# Designing a minibinder against a putative pterin-4-alpha-carbinolamine dehydratase

The target was a putative pterin-4-alpha-carbinolamine dehydratase from Alphaproteobacteria.

Target sequence: MAERLSEDARKAAVKALSGWSEVAGREAIARVFTFRDFNEAFGFMARVALVAEKNDHHPEWRNVYKTVEVVLATHDAGGVTERDIRLAEAMNAIARQFGVA

Starting binder sequence: MPLTESEKSKLRSLYIVVGAAVEAGSEAIKKLVGPEEYAEFEREFIEAVKSFRASMTDEEKRLLLALLKKYPGLREFYDDEFLAELEAA

This is the structural model for those sequences.
């Protein structure tokens, strides 16, 4: 069972995550990814979905054309856990394959 | 039996994976938007699916195959040629 990160651990982890920030009014982290077109956004989401299923941990997300808005939290823990951090890292790595830093 | 937020997030991810693997749009979408709008959507969606399928790594293929074993009902959304490709990876 992943445990909720302490405030200090969460802040340090988010600081190390390019493009991610804490959500105002909620213990969660968020990033907006913008791709060149829908083709890339779809490819990003499809690859992320495979990783999410492997790890049994899934994002709260929506896609509008070339933009993917993501929020990560661990609902069972009531906040942010290392599972959220690892998935954020995987999303950043997949996005870099499309040239999105 | 209401779904938890975790279950909703999982279902959204599974819908994306199903969409990524299905080449033809659904008849339900076609009826909703009409034939001209559906044809434009279909071109963009099929191109995205083809690009994804063409660039899948062997590990990604193995992950999708594992997903299809976990949810066997999803296999019907994939053509036999692609399923054979997954099994060969």
């Amino acid at each position: 069972m992943a445990e909720r990160l302490s405030e200090d651990a969460r802040k340090a982890a988010v600081k190390a995550l390019s493009g991610w920030s804490e959500v105002a009014g909620r213990e969660a982290i968020a990033r907006v990814f913008t791709f060149r077109d829908f083709n890339e956004a779809f490819g990003f989401m499809a690859r992320v979905a495979l990783v999410a299923e492997k790890n049994d941990h899934h994002p709260e997300w929506r896609n509008v054309y070339k933009t993917v808005e993501v929020v990560l939290a661990t609902h069972d823990a009531g906040g942010v856990t290392e599972r959220d951090i690892r998935l954020a890292e995987a999303m950043n790595a997949i996005a870099r394959q499309f040239g999105v830093a | 039996m209401p779904l938890t937020e975790s279950e909703k997030s999982k279902l959204r991810s599974l819908y994306i994976v199903v969409g990524a693997a299905v080449e033809a749009g659904s008849e339900a979408i076609k009826k909703l938007v009409g034939p001209e709008e559906y044809a434009e959507f279909e071109r963009e969606f099929i191109e995205a699916v083809k690009s994804f399928r063409a660039s899948m790594t062997d590990e990604e293929k193995r992950l999708l195959l594992a997903l299809l074993k976990k949810y066997p009902g999803l296999r019907e959304f994939y053509d036999d040629e692609f399923l054979a490709e997954l099994e060969a990876a």

All structures and outcomes here were predicted by computation, and none was measured in an experiment.

## The binder's helices 1 and 4

In step 1, the binder mutations Val17Arg/Glu60Asp were disfavored by the calculation. They put a charge in place of a hydrophobic side chain in helix 1 and shortened an acidic one in helix 4. Neither the starting design nor this variant could be placed reliably on the target, so contacts offered no explanation.

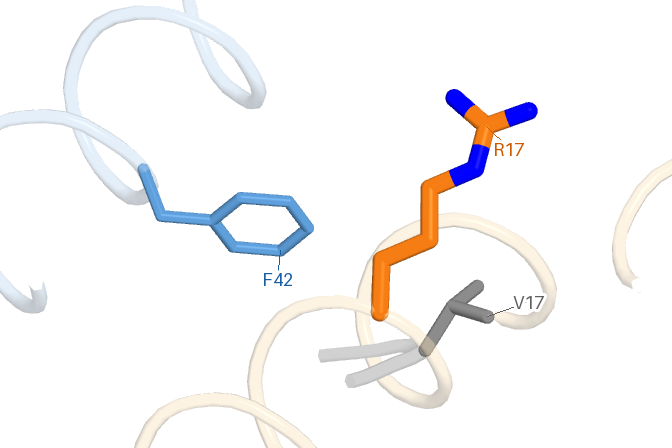
Val17Arg is shown with target Phe42, with the old side chain in gray, the new one in orange and the target in blue. Dashes in these pictures mark polar contacts in a single prediction; the text goes by what most predictions agree on, which may be fewer bonds.

Step 2, Glu59Leu/Glu60Ile, was predicted to weaken binding. Two neighboring negative charges in helix 4 became hydrophobic groups, and the binder's placement remained uncertain. Adding nonpolar surface here was evidently not enough to define an interface.

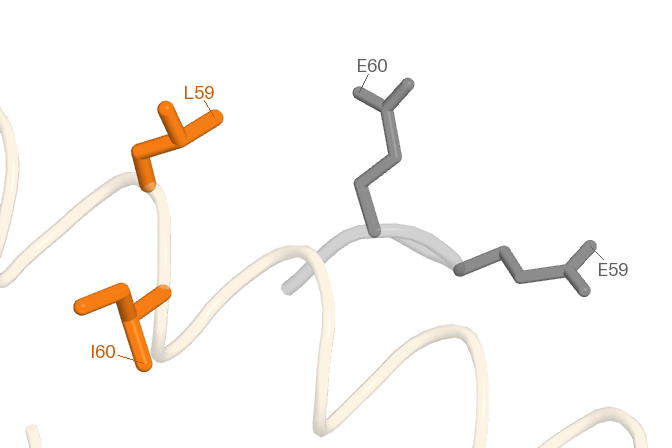
Glu59Leu/Glu60Ile is shown with no target residue close enough to draw.

With Leu14Ile/Ile16Val/Leu64Met in step 3, predicted binding was essentially unchanged. This variant did adopt a defined position: Val16 in helix 1 lay against target Met45 and Ala46, and Met64 in helix 4 met target Leu50, while Ile14 made no consistent contact. These pairings matched nonpolar groups on both sides, but the starting sequence remained the best design so far.

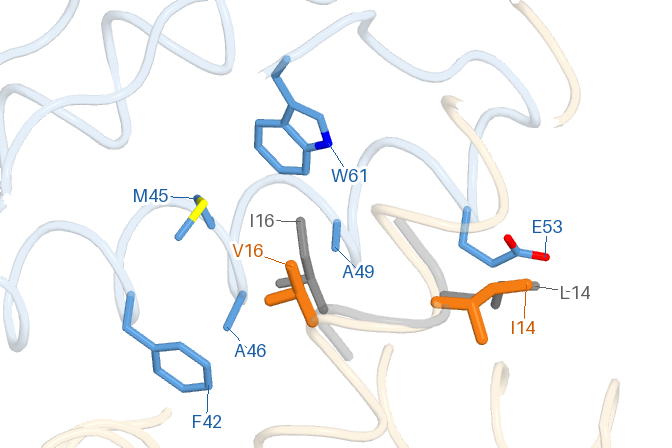
Leu14Ile/Ile16Val is shown with target Phe42, Met45, Ala46, Ala49, Glu53 and Trp61.

## Surfaces across the binder's helices

Step 4 introduced Arg12His/Phe45Leu/Leu67Arg and was predicted to be harmful. Helix 1 lost an arginine, helix 3 lost an aromatic ring, and helix 4 gained a charge at a hydrophobic position. Without a dependable complex, the effects could not be separated.

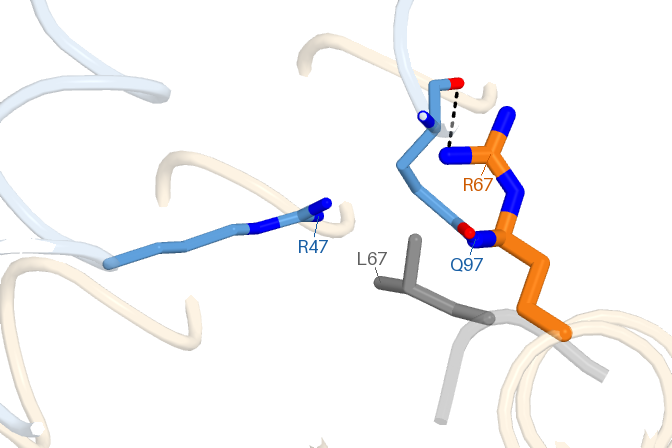
Leu67Arg is shown with target Arg47 and Gln97.

In step 5, Lys10Met/Glu44Met reduced predicted binding. Charged residues in helices 1 and 3 gave way to flexible, nonpolar methionines. No clear binding arrangement emerged to show whether either charge had mattered.

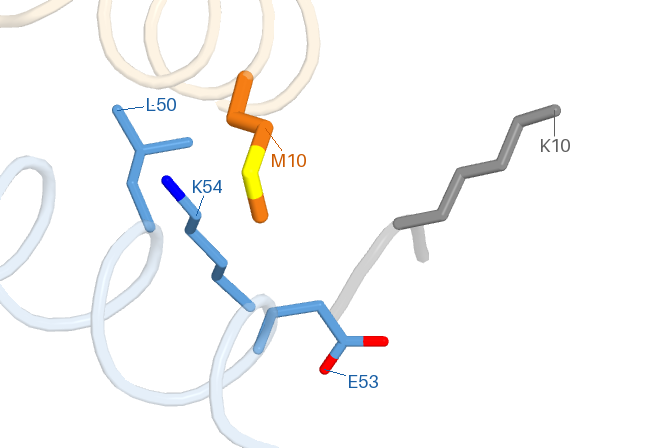
Lys10Met is shown with target Leu50, Glu53 and Lys54.

Ser13Tyr/Met56Arg, step 6, was disfavored by the calculation. A small polar residue in helix 1 became a bulky aromatic one, and a loop gained a positive charge. The modelled complex was too uncertain to reveal a cause.

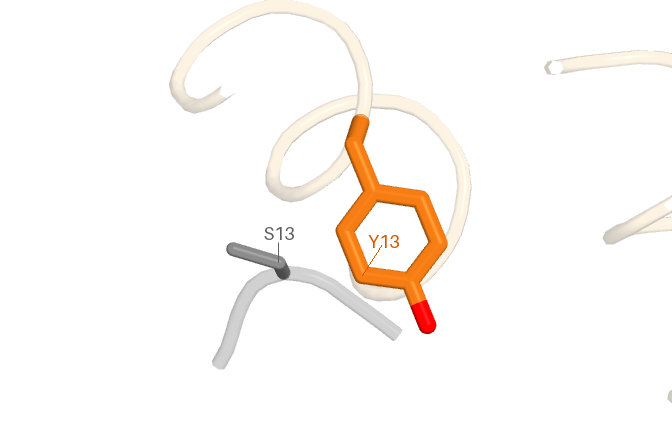
Ser13Tyr is shown with no target residue within drawing distance.

Step 7, Arg12Asn/Leu63Tyr, was predicted to weaken binding. It placed a short amide in helix 1 and an aromatic ring in helix 4, again without trustworthy contacts. Both variants lacking Arg12 had fared worse, although each carried other mutations.

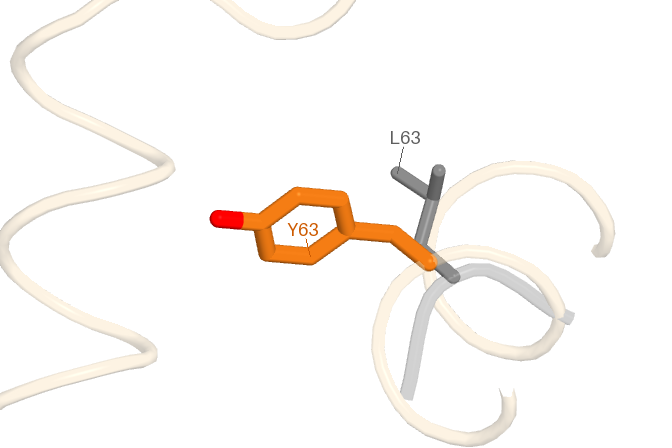
Leu63Tyr is shown with no target residue near enough to include.

Glu5Leu/Ser55Thr/Leu64Ile in step 8 was predicted to be harmless, but brought no gain and was not kept. Helix 1 lost a negative charge, while the changes in helices 3 and 4 were conservative. The binder's position on the target stayed unresolved.

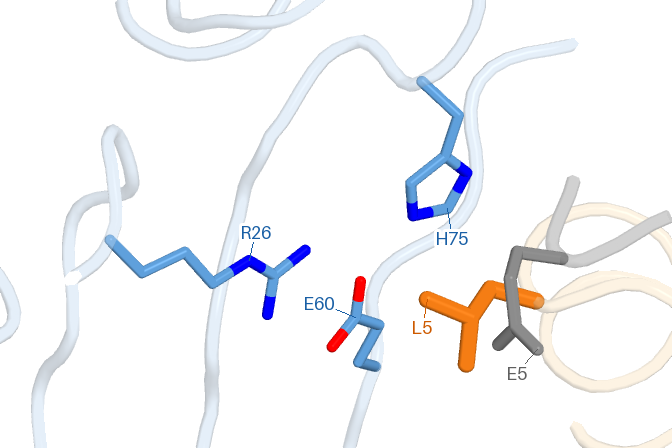
Glu5Leu is shown with target Arg26, Glu60 and His75.

After Glu44Trp/Leu63Val in step 9, predicted binding was reduced. Tryptophan offered a large packing surface in helix 3, and valine shortened a side chain in helix 4. Valine generally suits helices less well than leucine, but no reliable contacts accounted for the result.

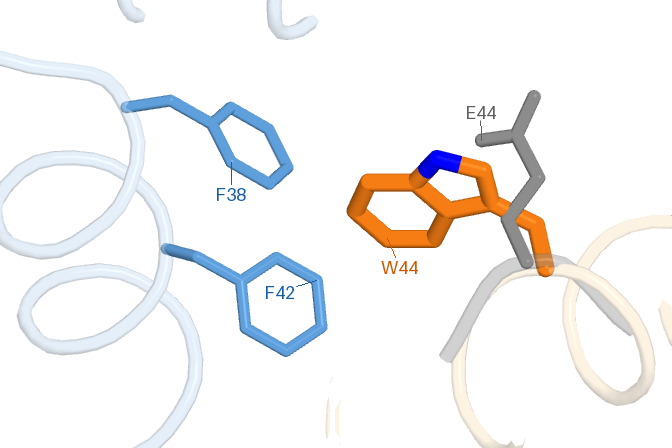
Glu44Trp is shown with target Phe38 and Phe42.

Step 10, Ile16Glu/Phe52His, was predicted to be harmful. Hydrophobic residues in helices 1 and 3 became polar, and the placement was again uncertain. Since valine at position 16 had met target Met45 and Ala46 in step 3, a charge may have been a poor match for that nonpolar patch.

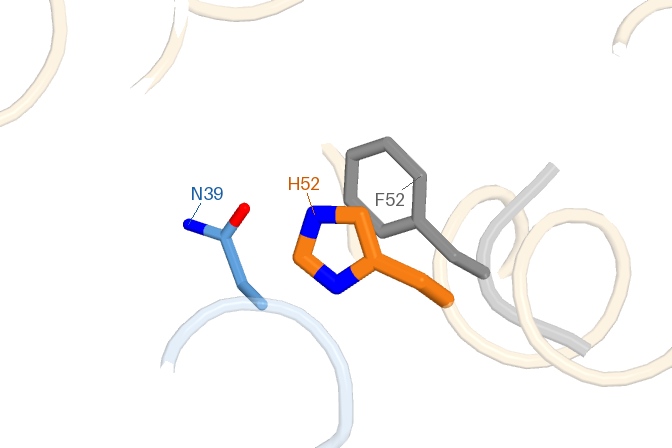
Phe52His is shown with target Asn39.

In step 11, Ser13Ala/Arg75Ala was disfavored by the calculation. It removed a hydroxyl from helix 1 and a positive charge from helix 5. Both groups can form hydrogen bonds, but the models were too uncertain to identify a lost partner.

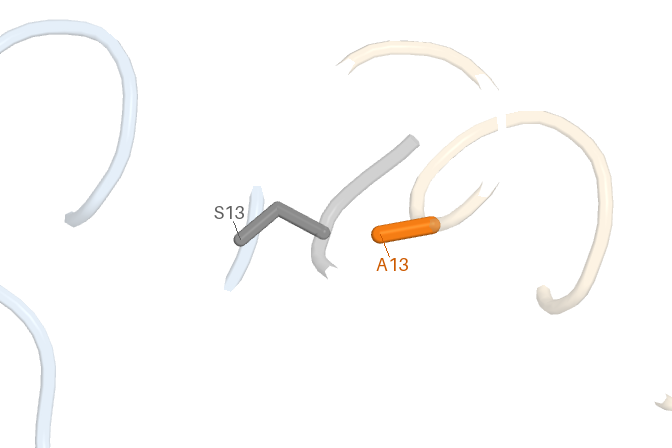
Ser13Ala is shown with no target residue in drawing range.

Glu47Ile/Ala48Arg, step 12, reduced predicted binding. At adjacent positions in helix 3, an acid became hydrophobic and a small methyl group became a long, charged side chain. No defined interface was available to explain the decline, and the starting sequence was still the best design so far.

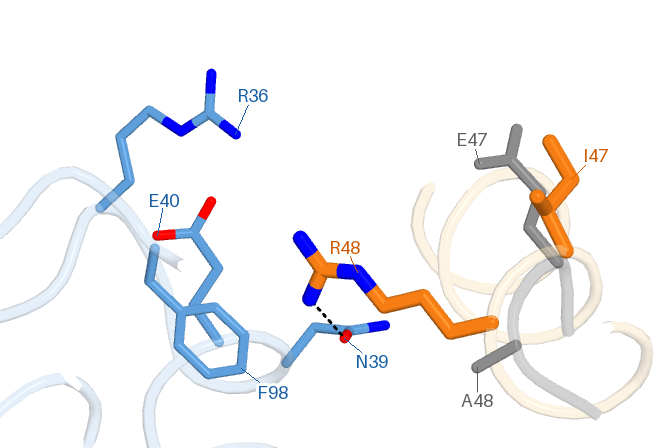
Glu47Ile/Ala48Arg is shown with target Arg36, Asn39, Glu40 and Phe98.

## Binder helix 3 and its surroundings

In step 13, Ala21Met/Ser51Thr improved predicted binding and became the best design so far. Unlike its parent, this binder had a well-defined position, with Thr51 in helix 3 hydrogen bonding to target Asn39 and resting against it. Threonine retains serine's hydroxyl and adds a methyl group, which plausibly suited that dual role. Met21, in a loop, had no consistent target partner, but an indirect contribution could not be excluded.

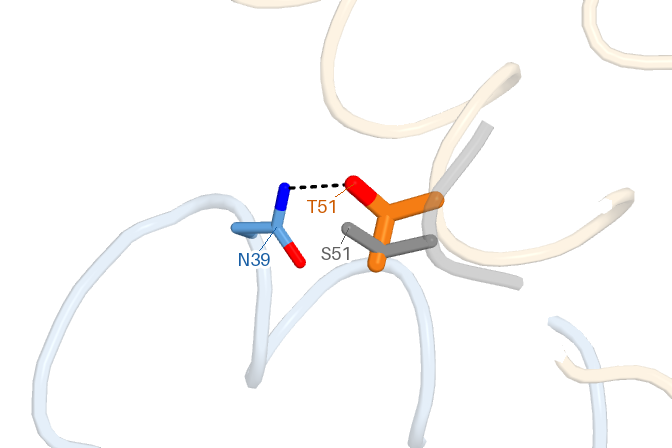
Ser51Thr is shown with target Asn39.

Step 14 added Phe41Arg/Ser55Thr, which was predicted to strengthen binding and was carried forward. In helix 3, Phe41 had made no lasting contact, whereas Arg41 lay against target Phe38 and Tyr65. Arginine's long chain and flat, charged tip often pair well with aromatic rings. Thr55 preserved the hydrogen bond from Ser55 to target Arg47 and added one involving the backbone, while binder Phe52 lost contact with target Phe42. Either mutation could have supplied the gain. Ser55Thr had also appeared in the neutral step 8, but with different companions and no settled interface.

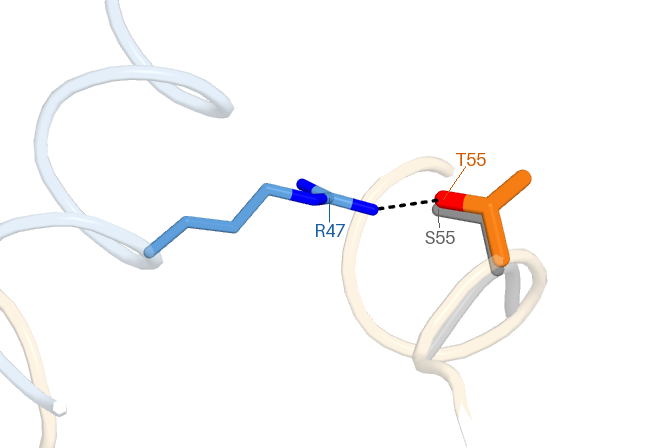
Ser55Thr is shown with target Arg47.

Leu14Ala/Met56Gln in step 15 was strongly disfavored by the calculation. Leu14 in helix 1 had only grazed target Glu53, and the loop residue Met56 had just reached target Arg47 and Leu50, yet the variant lost its defined placement. Such marginal contacts hardly explained so large a decline. The two hydrophobic side chains may instead have supported the binder's own fold.

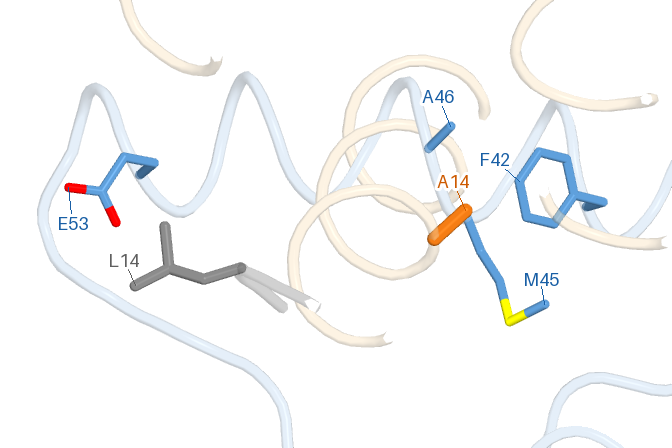
Leu14Ala is shown with target Phe42, Met45, Ala46 and Glu53.

Step 16, Phe52Ala/Met56Val/Glu60Asp, greatly reduced predicted binding. Phe52 had covered target Ala46 and Arg47, while Glu60 had lain against target Arg47 and Leu50 and formed a salt bridge with that arginine. The variant could no longer be positioned reliably. Removing the ring probably left a gap, and the shorter aspartate may have fallen short of its partner. The loop's Met56 changed too, so no single cause was established.

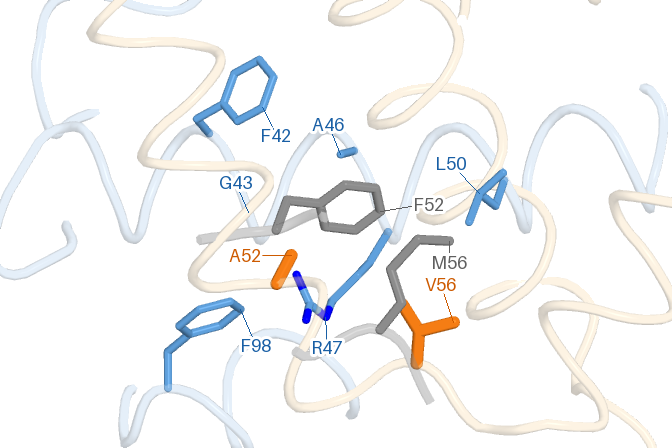
Phe52Ala/Met56Val is shown with target Phe42, Gly43, Ala46, Arg47, Leu50 and Phe98.

## The edges and center of the interface

In step 17, Ser9Arg/Val33Ile/Phe45His greatly improved predicted binding and became the best design so far. Ser9 in helix 1 had touched target His58 and hydrogen bonded to the backbone of target Pro59. The longer Arg9 lay along target His58 and Glu60 and hydrogen bonded to target His75 instead. Its reach and positive charge probably suited this partly acidic surface. Nearby, binder Lys10 gained a salt bridge to target Glu53, and binder Leu14 settled against the same residue.

In helix 3, His45 contacted target Phe42, whereas Phe45 had contacted target Phe38, so an aromatic pairing persisted with a new partner. Position 33 in helix 2 had no regular target contact before or after. The new contacts suggested an important role for Arg9, but the gain belonged to the three mutations together.

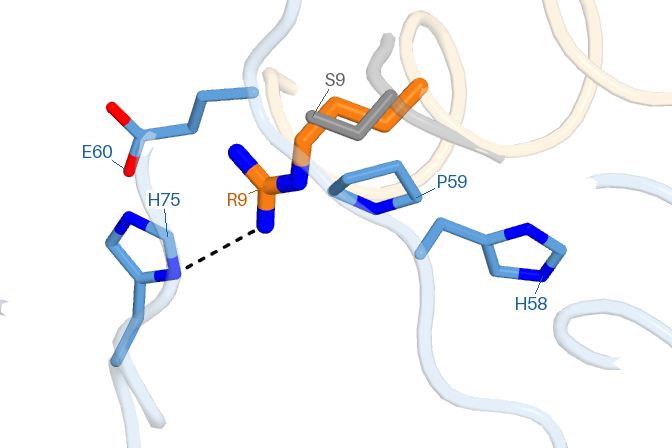
Ser9Arg is shown with target His58, Pro59, Glu60 and His75.

Val17Phe/Ala48Gln/Lys70Asn, step 18, was predicted to be very harmful. Val17 had fitted against target Ala49 and Leu50, and Ala48 had nestled among target Phe38, Asn39 and Phe42. Lys70 in helix 4 had formed a salt bridge with target Glu53. The variant had no dependable interface, perhaps because larger side chains crowded these close contacts while neutral asparagine gave up the charge pairing.

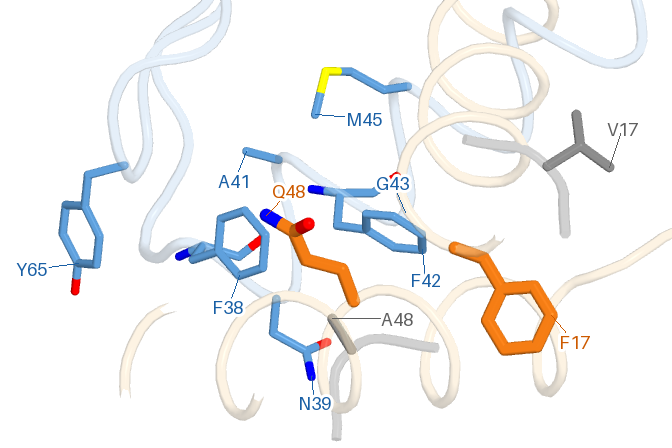
Val17Phe/Ala48Gln is shown with target residues including Phe38, Asn39, Phe42, Met45 and Tyr65.

In step 19, Val17Leu/Ala48Met/Glu60Lys was predicted to weaken binding greatly. The closely fitted positions 17 and 48 were enlarged again, both with nonpolar residues this time, and the placement again became uncertain. That was consistent with a limit on size. However, Lys60 also put a positive charge where glutamate had paired with target Arg47, so repulsion was another plausible cause.

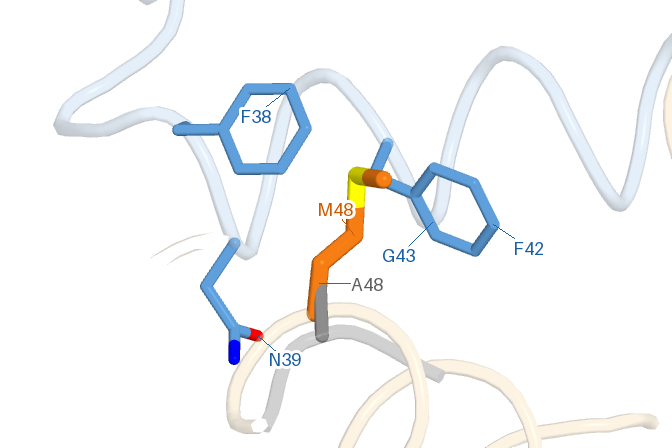
Ala48Met is shown with target Phe38, Asn39, Phe42 and Gly43.

## The interface as a whole

The best design overall came from step 17. It carried Ser9Arg/Ala21Met/Val33Ile/Phe41Arg/Phe45His/Ser51Thr/Ser55Thr, with a confidently modelled interface and far better predicted binding than the start.

Final binder sequence: MPLTESEKRKLRSLYIVVGAMVEAGSEAIKKLIGPEEYAEREREHIEAVKTFRATMTDEEKRLLLALLKKYPGLREFYDDEFLAELEAA

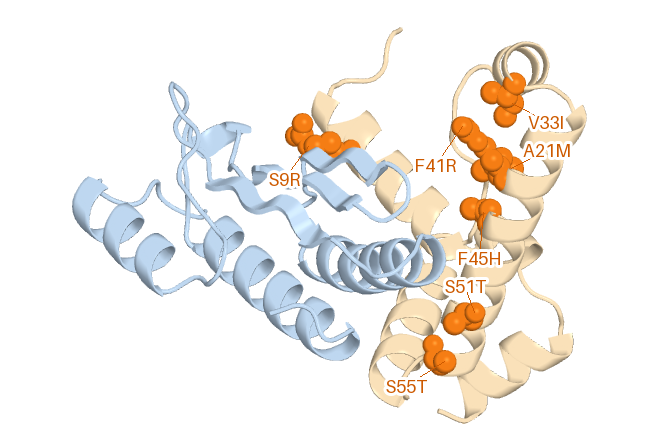
The final complex is shown with the target in pale blue, the binder in pale orange and the side chains that differ from the start as orange spheres.

The predictions favored a hydrophobic center against the target's helical face. Binder Ile16 met target Met45, Ala46 and Trp61, while binder Val17, Leu63 and Leu64 gathered around target Leu50. Binder His45, Ala48 and Val49 covered target Phe42, and binder Phe52 lay over target Ala46 and Arg47. Arg41 was retained but was no longer among the contacting residues.

Around this center, the predictions favored complementary polar groups. On the binder, these were Lys10 and Lys70 for target Glu53, Lys10 also for target Asp56, and Glu60 for target Arg47. Long arginines at binder positions 9 and 12 reached target His75 and Trp61, respectively. The small, hydroxyl-bearing Ser13, Thr51 and Thr55 hydrogen bonded to target His58, Asn39 and Arg47, in that order.

Because mutations always came in groups, the lessons for single positions remained inferences. Within that limit, the predictions favored keeping binder positions 17 and 48 compact and retaining the hydrophobic Leu14, Ile16, Phe52 and Met56, while avoiding the loss of either interface lysine or any shortening, neutralization or charge reversal of binder Glu60.